Target: ketohydroxyglutarate aldolase from Actinokineospora (possibly one domain of it), MSEDPVERVLVVLADSGLARLPEVVAGLEAAGLRVDEVLDSVGVISGAVAVDAVSALAEVDGVEAIEPITTFQLPEPGSDVQ

Starting binder: a nanobody, with residues numbered straight along the chain rather than by an antibody scheme, QVQLVETGGGLVQAGGSLRLSCAASGRTEDILLMAWFRQAPGTEREFVALIFRGGTRKYADSVKGRFVISRDNDKNMAYLQMNSLKSEDTAIYYCGALVLLGANPYEPARYELYWGQGTQVTVSS

Predicted complex (target, then binder):
Amino acid sequence: MSEDPVERVLVVLADSGLARLPEVVAGLEAAGLRVDEVLDSVGVISGAVAVDAVSALAEVDGVEAIEPITTFQLPEPGSDVQ
Amino acid sequence: QVQLVETGGGLVQAGGSLRLSCAASGRTEDILLMAWFRQAPGTEREFVALIFRGGTRKYADSVKGRFVISRDNDKNMAYLQMNSLKSEDTAIYYCGALVLLGANPYEPARYELYWGQGTQVTVSS
């Protein structure tokens, strides 16, 4: 059984979302976000979500944007011969 | 670990402009966003602006239209251009960086917010 791909994200809150933070957190969790940390001083919620559910997070009321956290190069094969 | 150094503070007349710089060093590849906060005497530290690694920007209502945050990823620098300065902008300005600490597939990812030493901005009437 293969693992479902997940993506770590920063959820950027709109000002209206900061005013209703518990409701926004609940909406994000209902949309599939596993919340790691609420960083209200910078207006951001960090967490992980299935890749195919990322678009649902952006539609939660109070969310301004979704910023990917882990954008890494594909793993390199073994060492290169020089 | 990440180290942050602010420069560019000083004394400026109301209506004037000032540009703050923040240089990041250390594990800069793990920096997810850089931010500016400020603190006036007798108050709590107040959010000013932030910029994500991906370029999205956010501002406090009190500075929208007057301040511009930008970054140079190659130099690990963030900048705050402050225009149309007012006496209420007088504060110590701190650079902050949100850093991803290591992740384990069995545990939530952890994050830490690092701060510089601050730079004084004084706006005279």
């Amino acid at each position: 059984m293969s693992e479902d791909p997940v993506e770590r994200v920063l959820v950027v809150l709109a000002d209206s979302g900061l005013a209703r933070l518990p409701e926004v957190v609940a909406g994000l969790e209902a949309a599939g976000l596993r919340v790691d940390e609420v960083l209200d001083s910078v207006g951001v919620i960090s967490g992980a979500v299935a890749v195919d559910a990322v678009s649902a997070l952006a539609e939660v009321d109070g969310v301004e944007a979704i910023e990917p956290i882990t954008t890494f190069q594909l793993p390199e094969p073994g060492s290169d011969v020089q | 670990q990440v180290q942050l150094v602010e420069t560019g503070g000083g004394l400026v007349q109301a209506g004037g402009s000032l540009r703050l710089s923040c240089a990041a060093s250390g594990r800069t590849e793990d920096i997810l966003l850089m931010a500016w906060f400020r603190q006036a005497p007798g108050t709590e530290r107040e959010f000013v602006a932030l910029i994500f690694r991906g370029g999205t920007r956010k501002y406090a209502d009190s500075v929208k239209g007057r301040f511009v945050i930008s970054r140079d990823n190659d130099k690990n620098m963030a900048y705050l251009q402050m225009n149309s300065l007012k006496s209420e902008d007088t504060a110590i300005y701190y650079c902050g960086a949100l850093v991803l600490l290591g992740a384990n597939p069995y545990e939530p990812a952890r994050y830490e917010l690092y701060w510089g030493q601050g730079t004084q901005v004084t706006v005279s009437s």

Structures and outcomes here were all computed, not measured: a model generated each interface, and scoring it gave the predicted effect on binding.

## Variant 1: L32F + T56P

Basically, L32F + T56P pushed predicted binding downward, so the parent, meaning the best design so far, stayed as it was. In the parent, Leu32 (CDR1) lay against the target's Leu10 and Ile69, while Thr56 (CDR2) hydrogen-bonded to Glu67. Neither new residue could be placed reliably. Proline has no hydroxyl with which to replace threonine's, which may have contributed.

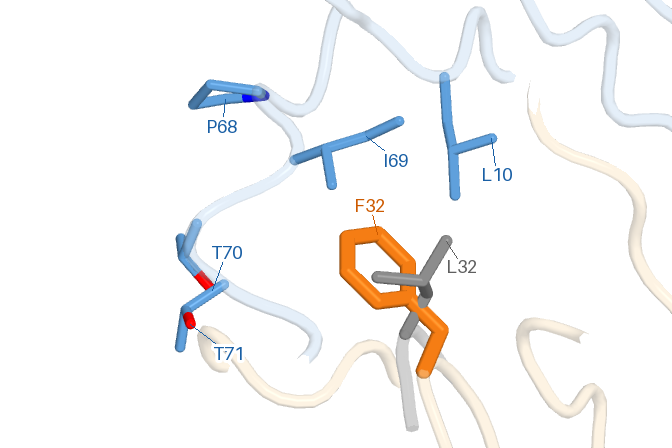
L32F, with the old side chain gray, the new one orange and the target's Leu10, Pro68, Ile69, Thr70 and Thr71 blue. Throughout, dashed lines are the polar contacts of just the one model drawn; the text counts only contacts that most of the models share.

## Variant 2: R57S + Y106G

Predicted binding with R57S + Y106G held, and the parent was kept. Arg57 (CDR2) had only grazed the target's Glu64, and Ser57 made no steady contact. Tyr106 (CDR3) had no steady partner, and Gly106 came only lightly near Arg8. Probably little changed because neither original side chain was doing much at the interface.

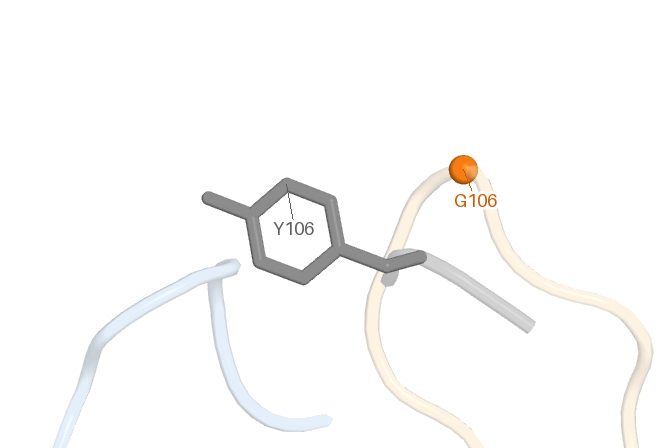
Y106G, with the old binder laid onto the new pose; no target residue was close enough to be drawn.

## Variant 3: R53I + A109V

With R53I + A109V in place, the binder was predicted to match the parent, which was retained. Arg53 (CDR2) had brushed the target's Thr70 and Thr71; Ile53 kept only a faint touch on Thr71. In CDR3, Ala109 gave up a backbone hydrogen bond to Asp36, while Val109 rested on Arg8 and Phe72. Gains and losses may simply have offset each other.

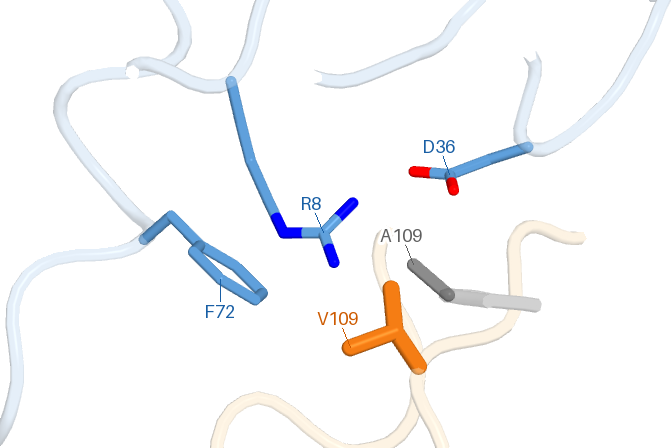
A109V beside the target's Arg8, Asp36 and Phe72.

## Variant 4: L32F + F52H

A change was made to the binder: L32F + F52H. The predicted outcome for binding was a decline, and neither edit was carried forward. Phe52 (CDR2) had been buried against the target's Leu10, Val12, Val44 and Glu67, and Leu32 (CDR1) against Leu10 and Ile69. The model placed neither replacement dependably. Histidine is more polar than phenylalanine, a likely poor match for those aliphatic neighbors.

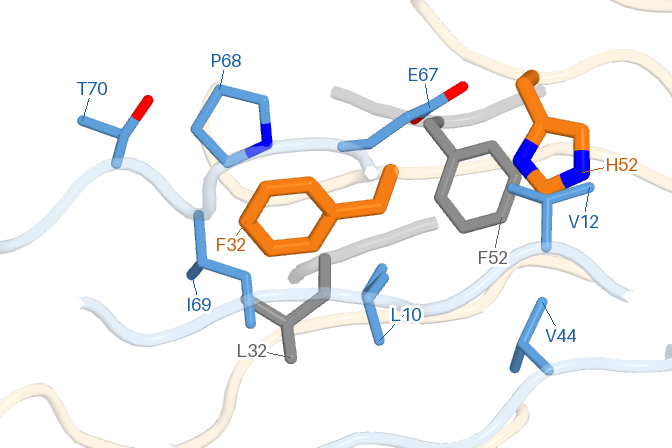
L32F and F52H near the target's Leu10, Val12, Val44, Glu67, Pro68, Ile69 and Thr70.

## Variant 5: F52Y + Y111R

Had F52Y + Y111R been adopted, the target was predicted to be held more weakly; the parent stayed. Phe52 (CDR2) had the same largely greasy surroundings as before, and Tyr111 (CDR3) lay on the target's Ser46 and Ile69. Neither new side chain had a trustworthy position, so the contacts could not show which edit did the harm.

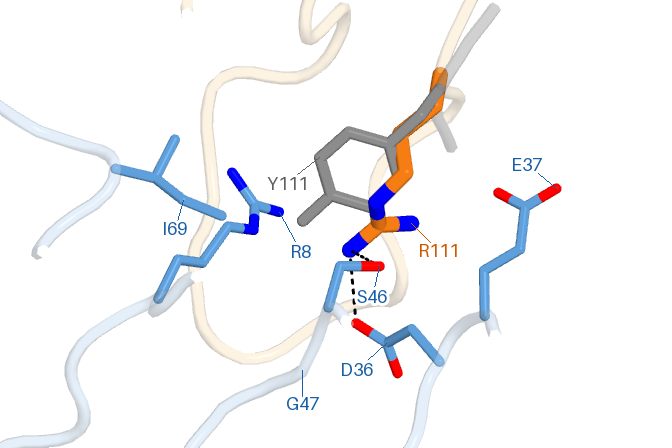
Y111R near the target's Arg8, Asp36, Glu37, Ser46, Gly47 and Ile69.

## Variant 6: L32Q + Y111F

Basically, L32Q + Y111F pushed predicted binding upward, and both edits were carried into a new parent. Gln32 (CDR1) exchanged leucine's packing for a side-chain hydrogen bond to the backbone of the target's Thr70. Phe111 (CDR3) kept Ser46 and Ile69, added Leu10 and Leu39, and made a backbone hydrogen bond to Glu37. Nearby, Lys58 gained a salt bridge with Asp15. Losing tyrosine's hydroxyl probably suited the nonpolar patch, but the two edits' shares could not be separated.

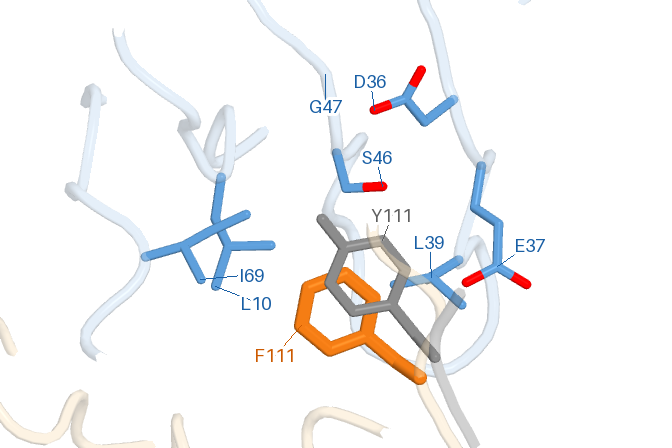
Y111F near the target's Leu10, Asp36, Glu37, Leu39, Ser46, Gly47 and Ile69.

## Variant 7: F52W + A103G

Predicted binding with F52W + A103G worsened sharply, and the parent stayed. Trp52 (CDR2) still met the target's Leu10, Val12, Val44 and Glu67, but neighboring Thr56 lost its packing on Glu67. Gly103 (CDR3) gave up alanine's light touches on Thr71, Gln73 and Leu74. Tryptophan's extra bulk may have strained the fit, though the contacts alone did not explain so large a drop.

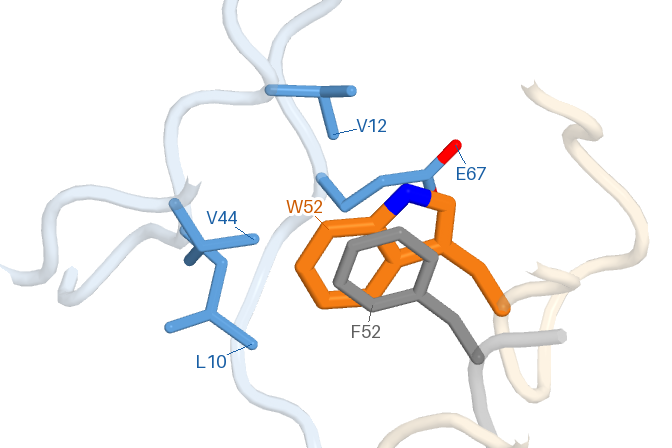
F52W against the target's Leu10, Val12, Val44 and Glu67.

## Variant 8: E29V + P108Q

With E29V + P108Q in place, the binder was predicted to match the parent, and neither edit was kept. Val29 (CDR1) settled more fully on the target's Phe72 than Glu29 had. Gln108 (CDR3) stayed against Asp36, just as Pro108 had. The small nonpolar gain at 29 apparently counted for little.

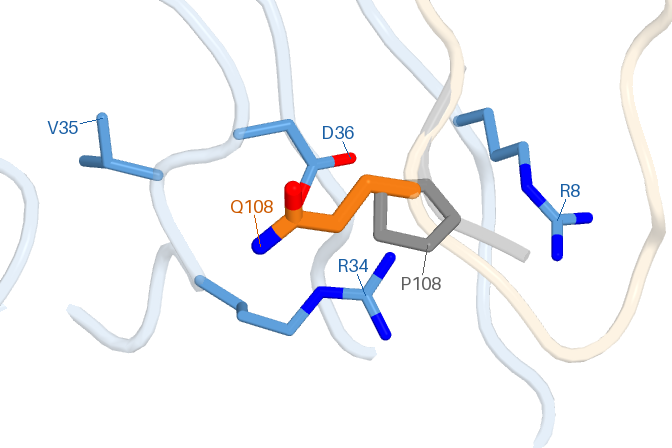
P108Q near the target's Arg8, Arg34, Val35 and Asp36.

## Variant 9: Y106E + F111D

A change was made to the binder: Y106E + F111D. The predicted outcome for binding was a decline, leaving the parent in place. Asp111 (CDR3) kept contact with the target's Glu37 and Leu39 and hydrogen-bonded to Ser46, but lost phenylalanine's packing on Leu10 and Ile69. Glu106 (CDR3) made a backbone hydrogen bond to Arg34. The whole pose shifted, and Lys58 lost its salt bridge with Asp15. A charged residue at 111 was probably ill suited to nonpolar neighbors and to nearby Glu37.

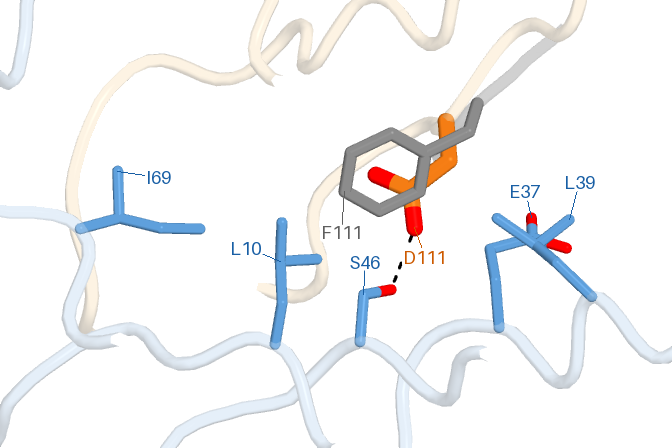
F111D near the target's Leu10, Glu37, Leu39, Ser46 and Ile69.

## Variant 10: L98I + N104V

Had L98I + N104V been adopted, the target was predicted to be held more weakly; the parent was retained. Ile98 (CDR3) stayed on the target's Leu39 and added Val42, but Leu113 lost its own packing on Val42. Val104 (CDR3) preserved asparagine's hydrogen bond to Arg8, which came from the backbone. These modest contact changes did not clearly account for the decline.

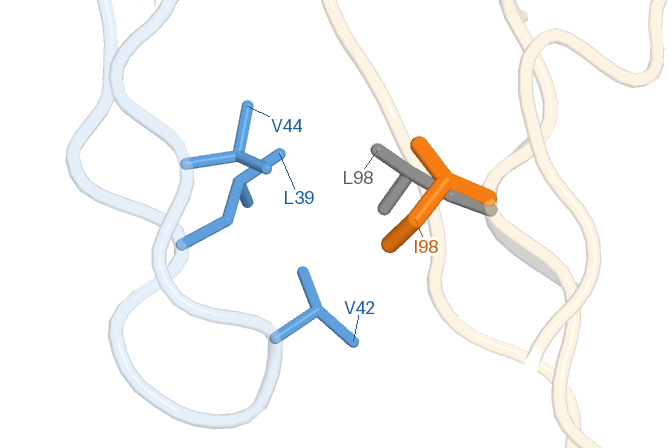
L98I near the target's Leu39, Val42 and Val44.

## Variant 11: F52W + P108A

Basically, F52W + P108A pushed predicted binding far downward, and the parent stood. Trp52 (CDR2) held the target's Val12 and Glu67 but lost Leu10 and Val44. Ala108 (CDR3) still touched Asp36, as proline had. The larger tryptophan may have fitted this pocket poorly, although P108A's share was not isolated.

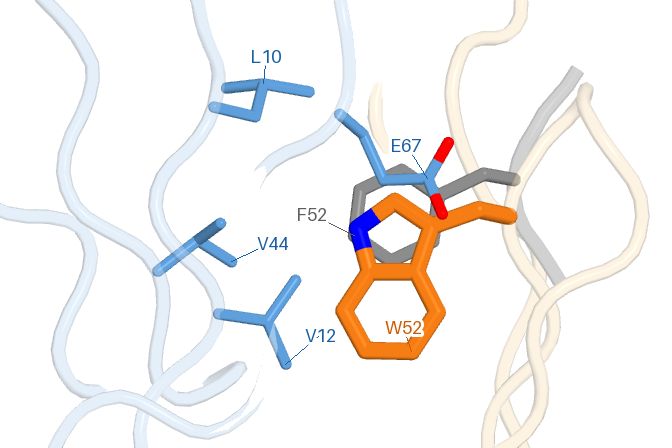
F52W near the target's Leu10, Val12, Val44 and Glu67.

## Variant 12: G54T + A103F

Predicted binding with G54T + A103F improved, and both edits joined the parent. Gly54 (CDR2) had only skimmed the target's Glu67; Thr54 hydrogen-bonded to it. Ala103 (CDR3) had made faint contacts, whereas Phe103 lay against Arg8 and Leu74. A new hydroxyl and a larger nonpolar surface plausibly helped, but the pair was tested only together.

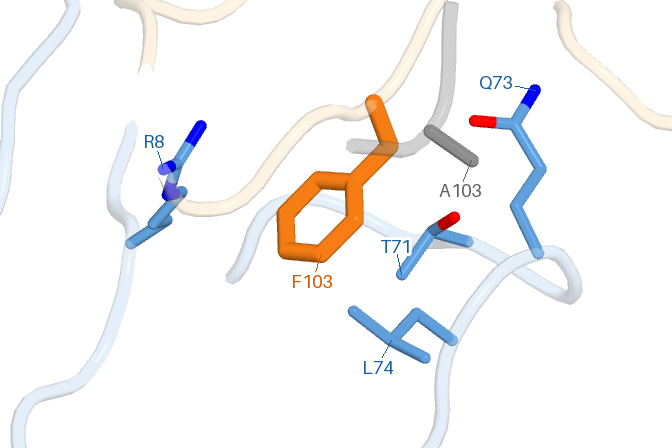
A103F near the target's Arg8, Thr71, Gln73 and Leu74.

## Variant 13: F52H + F103M

With F52H + F103M in place, the binder was predicted to underperform the parent, which stayed. His52 (CDR2) kept the target's Glu67 but lost Leu10 and Val12. Met103 (CDR3) held Arg8 and traded Leu74 for Ile69. Arg53 even gained hydrogen bonds to Thr70, yet the prediction still fell. The more polar histidine probably replaced phenylalanine's nonpolar packing poorly.

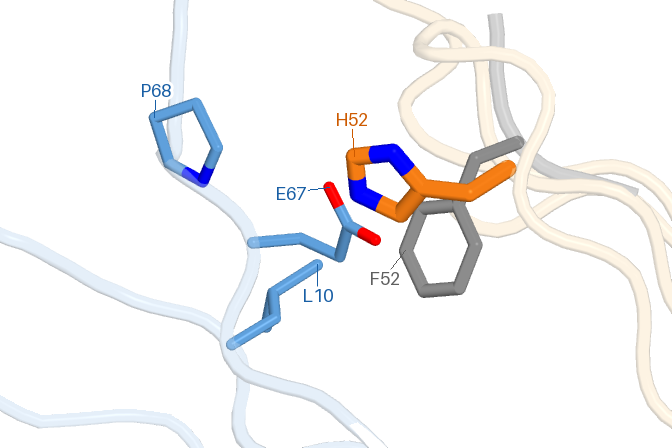
F52H, with the old binder laid onto the new pose, near the target's Leu10, Glu67 and Pro68.

## Variant 14: T56D + F111R

A change was made to the binder: T56D + F111R. The predicted outcome for binding was a steep decline, and the parent was kept. Asp56 (CDR2) lost threonine's hydrogen bond and put a negative charge close to the target's Glu67. Arg111 (CDR3) formed a salt bridge with Glu37 and a hydrogen bond to Ser46, but gave up Leu10, Leu39 and Ile69. The pose shifted as well. Like charges at 56 and lost nonpolar packing at 111 may both have contributed.

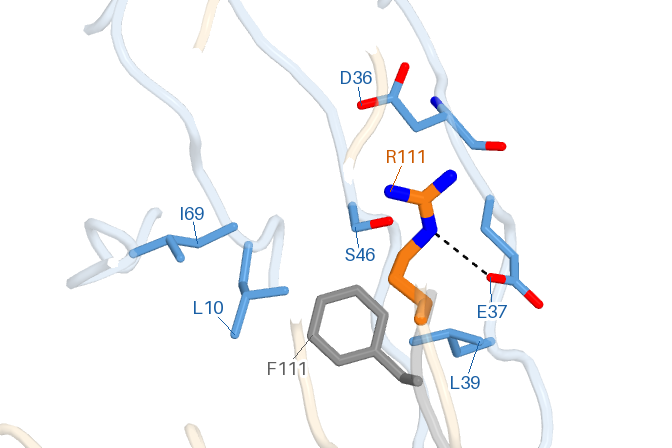
F111R near the target's Leu10, Asp36, Glu37, Leu39, Ser46 and Ile69.

## Variant 15: F103N + E107G

Had F103N + E107G been adopted, the target was predicted to be held about equally tightly; the parent remained. Asn103 (CDR3) lost phenylalanine's contacts with the target's Arg8 and Leu74. Gly107 (CDR3) lost a backbone hydrogen bond to Arg8, though Ala109 moved against that same residue. That new contact may have compensated in part.

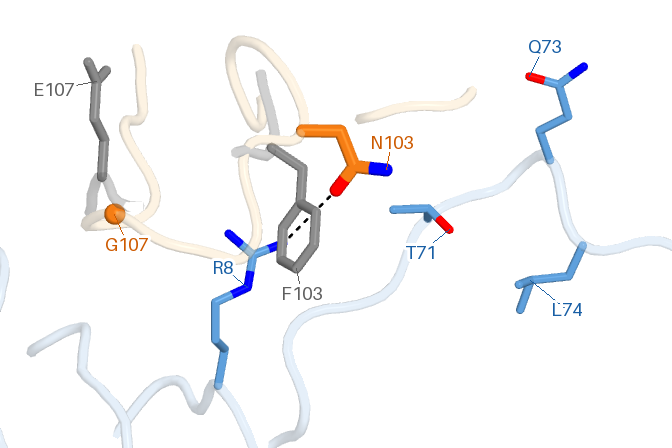
F103N and E107G near the target's Arg8, Thr71, Gln73 and Leu74.

## Variant 16: L98P + F103L

Basically, L98P + F103L pushed predicted binding far downward, and the parent stayed. Pro98 (CDR3) only skimmed the target's Leu39, where Leu98 had packed. Leu103 (CDR3) kept just a faint touch on Thr71. Elsewhere, Leu100 lost Ile69 and Leu113 lost Val42. The wide loss of nonpolar contact probably mattered, but neither edit could be blamed alone.

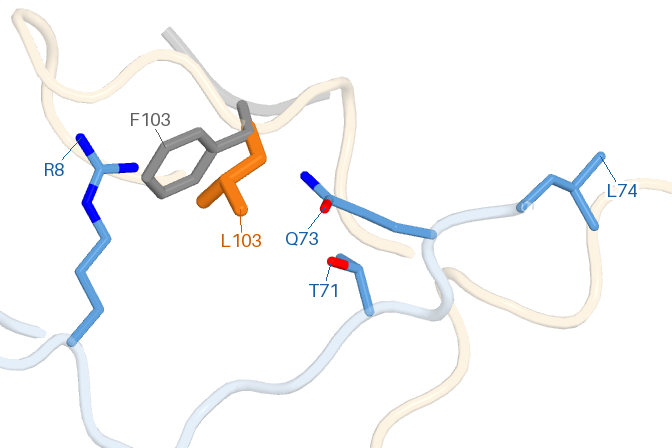
F103L near the target's Arg8, Thr71, Gln73 and Leu74.

## Variant 17: F52K + G102H

Predicted binding with F52K + G102H worsened sharply, so the parent was retained. Phe52 (CDR2) had rested on the target's Leu10, Val12 and Glu67, while Gly102 (CDR3) had no steady contact. Neither replacement was placed with any certainty. Lysine's positive charge was probably a poor match for Leu10 and Val12, even with Glu67 nearby.

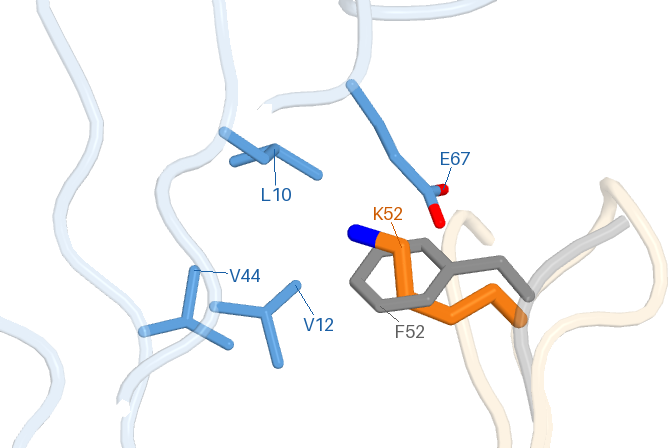
F52K near the target's Leu10, Val12, Val44 and Glu67.

## Variant 18: T54S + K58R

With T54S + K58R in place, the binder was predicted to outbind the parent, and both edits were carried forward. Ser54 (CDR2) kept threonine's hydrogen bond to the target's Glu67. Arg58 (CDR2) kept the salt bridge with Asp15, exchanged lysine's hydrogen bond to the backbone of Leu13 for one to the backbone of Val42, and added packing on Val12. Phe103 also reached Thr71. Arginine's larger charged group may have let it serve several partners at once.

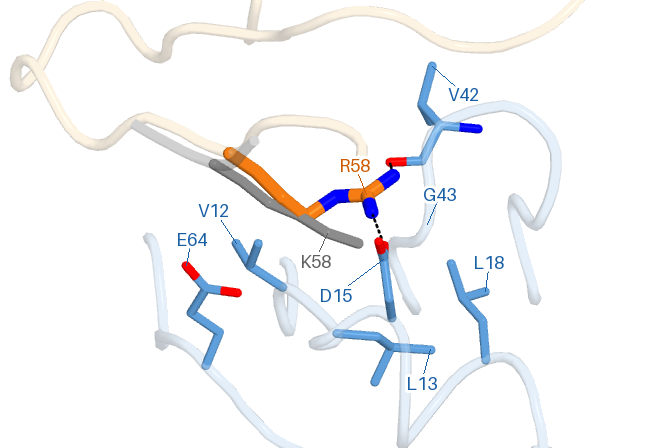
K58R near the target's Val12, Leu13, Asp15, Leu18, Val42, Gly43 and Glu64.

## Variant 19: F52Y + L113R

A change was made to the binder: F52Y + L113R. The predicted outcome for binding was a steep decline, and the parent stood. Tyr52 (CDR2) kept the target's Val12 and Glu67 but lost Leu10. Arg113 (CDR3) replaced packing on Val42 with a hydrogen bond to Ser41. Leu50 also lost Val42, and Asn104 lost its backbone hydrogen bond to Arg8. Putting polar groups where nonpolar ones had packed probably hurt.

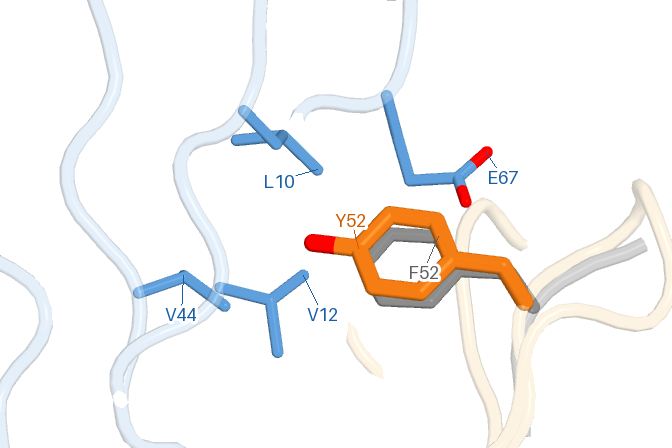
F52Y near the target's Leu10, Val12, Val44 and Glu67.

## The overall best

The best design was the one from Variant 18. It carried L32Q, G54S, K58R, A103F and Y111F relative to the start, and was predicted to bind far better, with moderate confidence in the modelled interface: QVQLVETGGGLVQAGGSLRLSCAASGRTEDIQLMAWFRQAPGTEREFVALIFRSGTRRYADSVKGRFVISRDNDKNMAYLQMNSLKSEDTAIYYCGALVLLGFNPYEPARFELYWGQGTQVTVSS

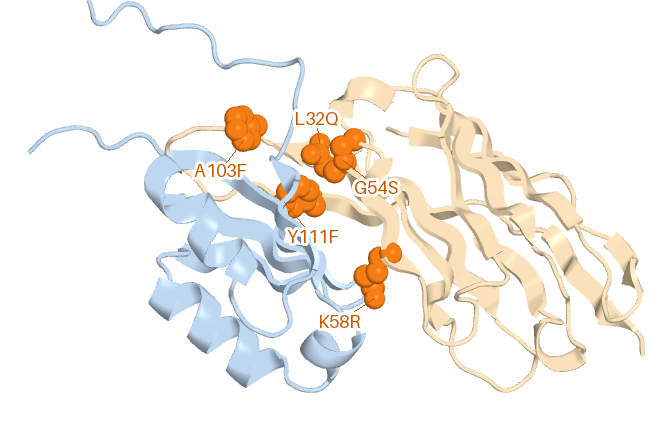
The whole final complex, target pale blue and binder pale orange, with the side chains that differ from the start as orange spheres.

## What this target wants from a binder

The predictions favored a nonpolar core ringed by polar contacts. Phenylalanine at 52 suited the target's Leu10, Val12 and Glu67: histidine, tyrosine, tryptophan and lysine all lost there, though always alongside another edit. At 111, phenylalanine suited Leu10, Leu39 and Ile69, and aspartate or arginine did not. Leucine was favored at 98 and 113, facing Leu39 and Val42, with the same caution about paired edits.

Around that core, the favored side chains were glutamine at 32 for the backbone of Thr70, small hydroxyl residues at 54 and 56 for Glu67, and arginine at 58 for Asp15. Near Glu67, an added negative charge was best avoided. Phenylalanine at 103 arrived in an improved pair, but asparagine there, with E107G, cost nothing clear, so its value remained uncertain. Positions 53, 57 and 109 tolerated the changes tried and looked like poorer places to seek gains.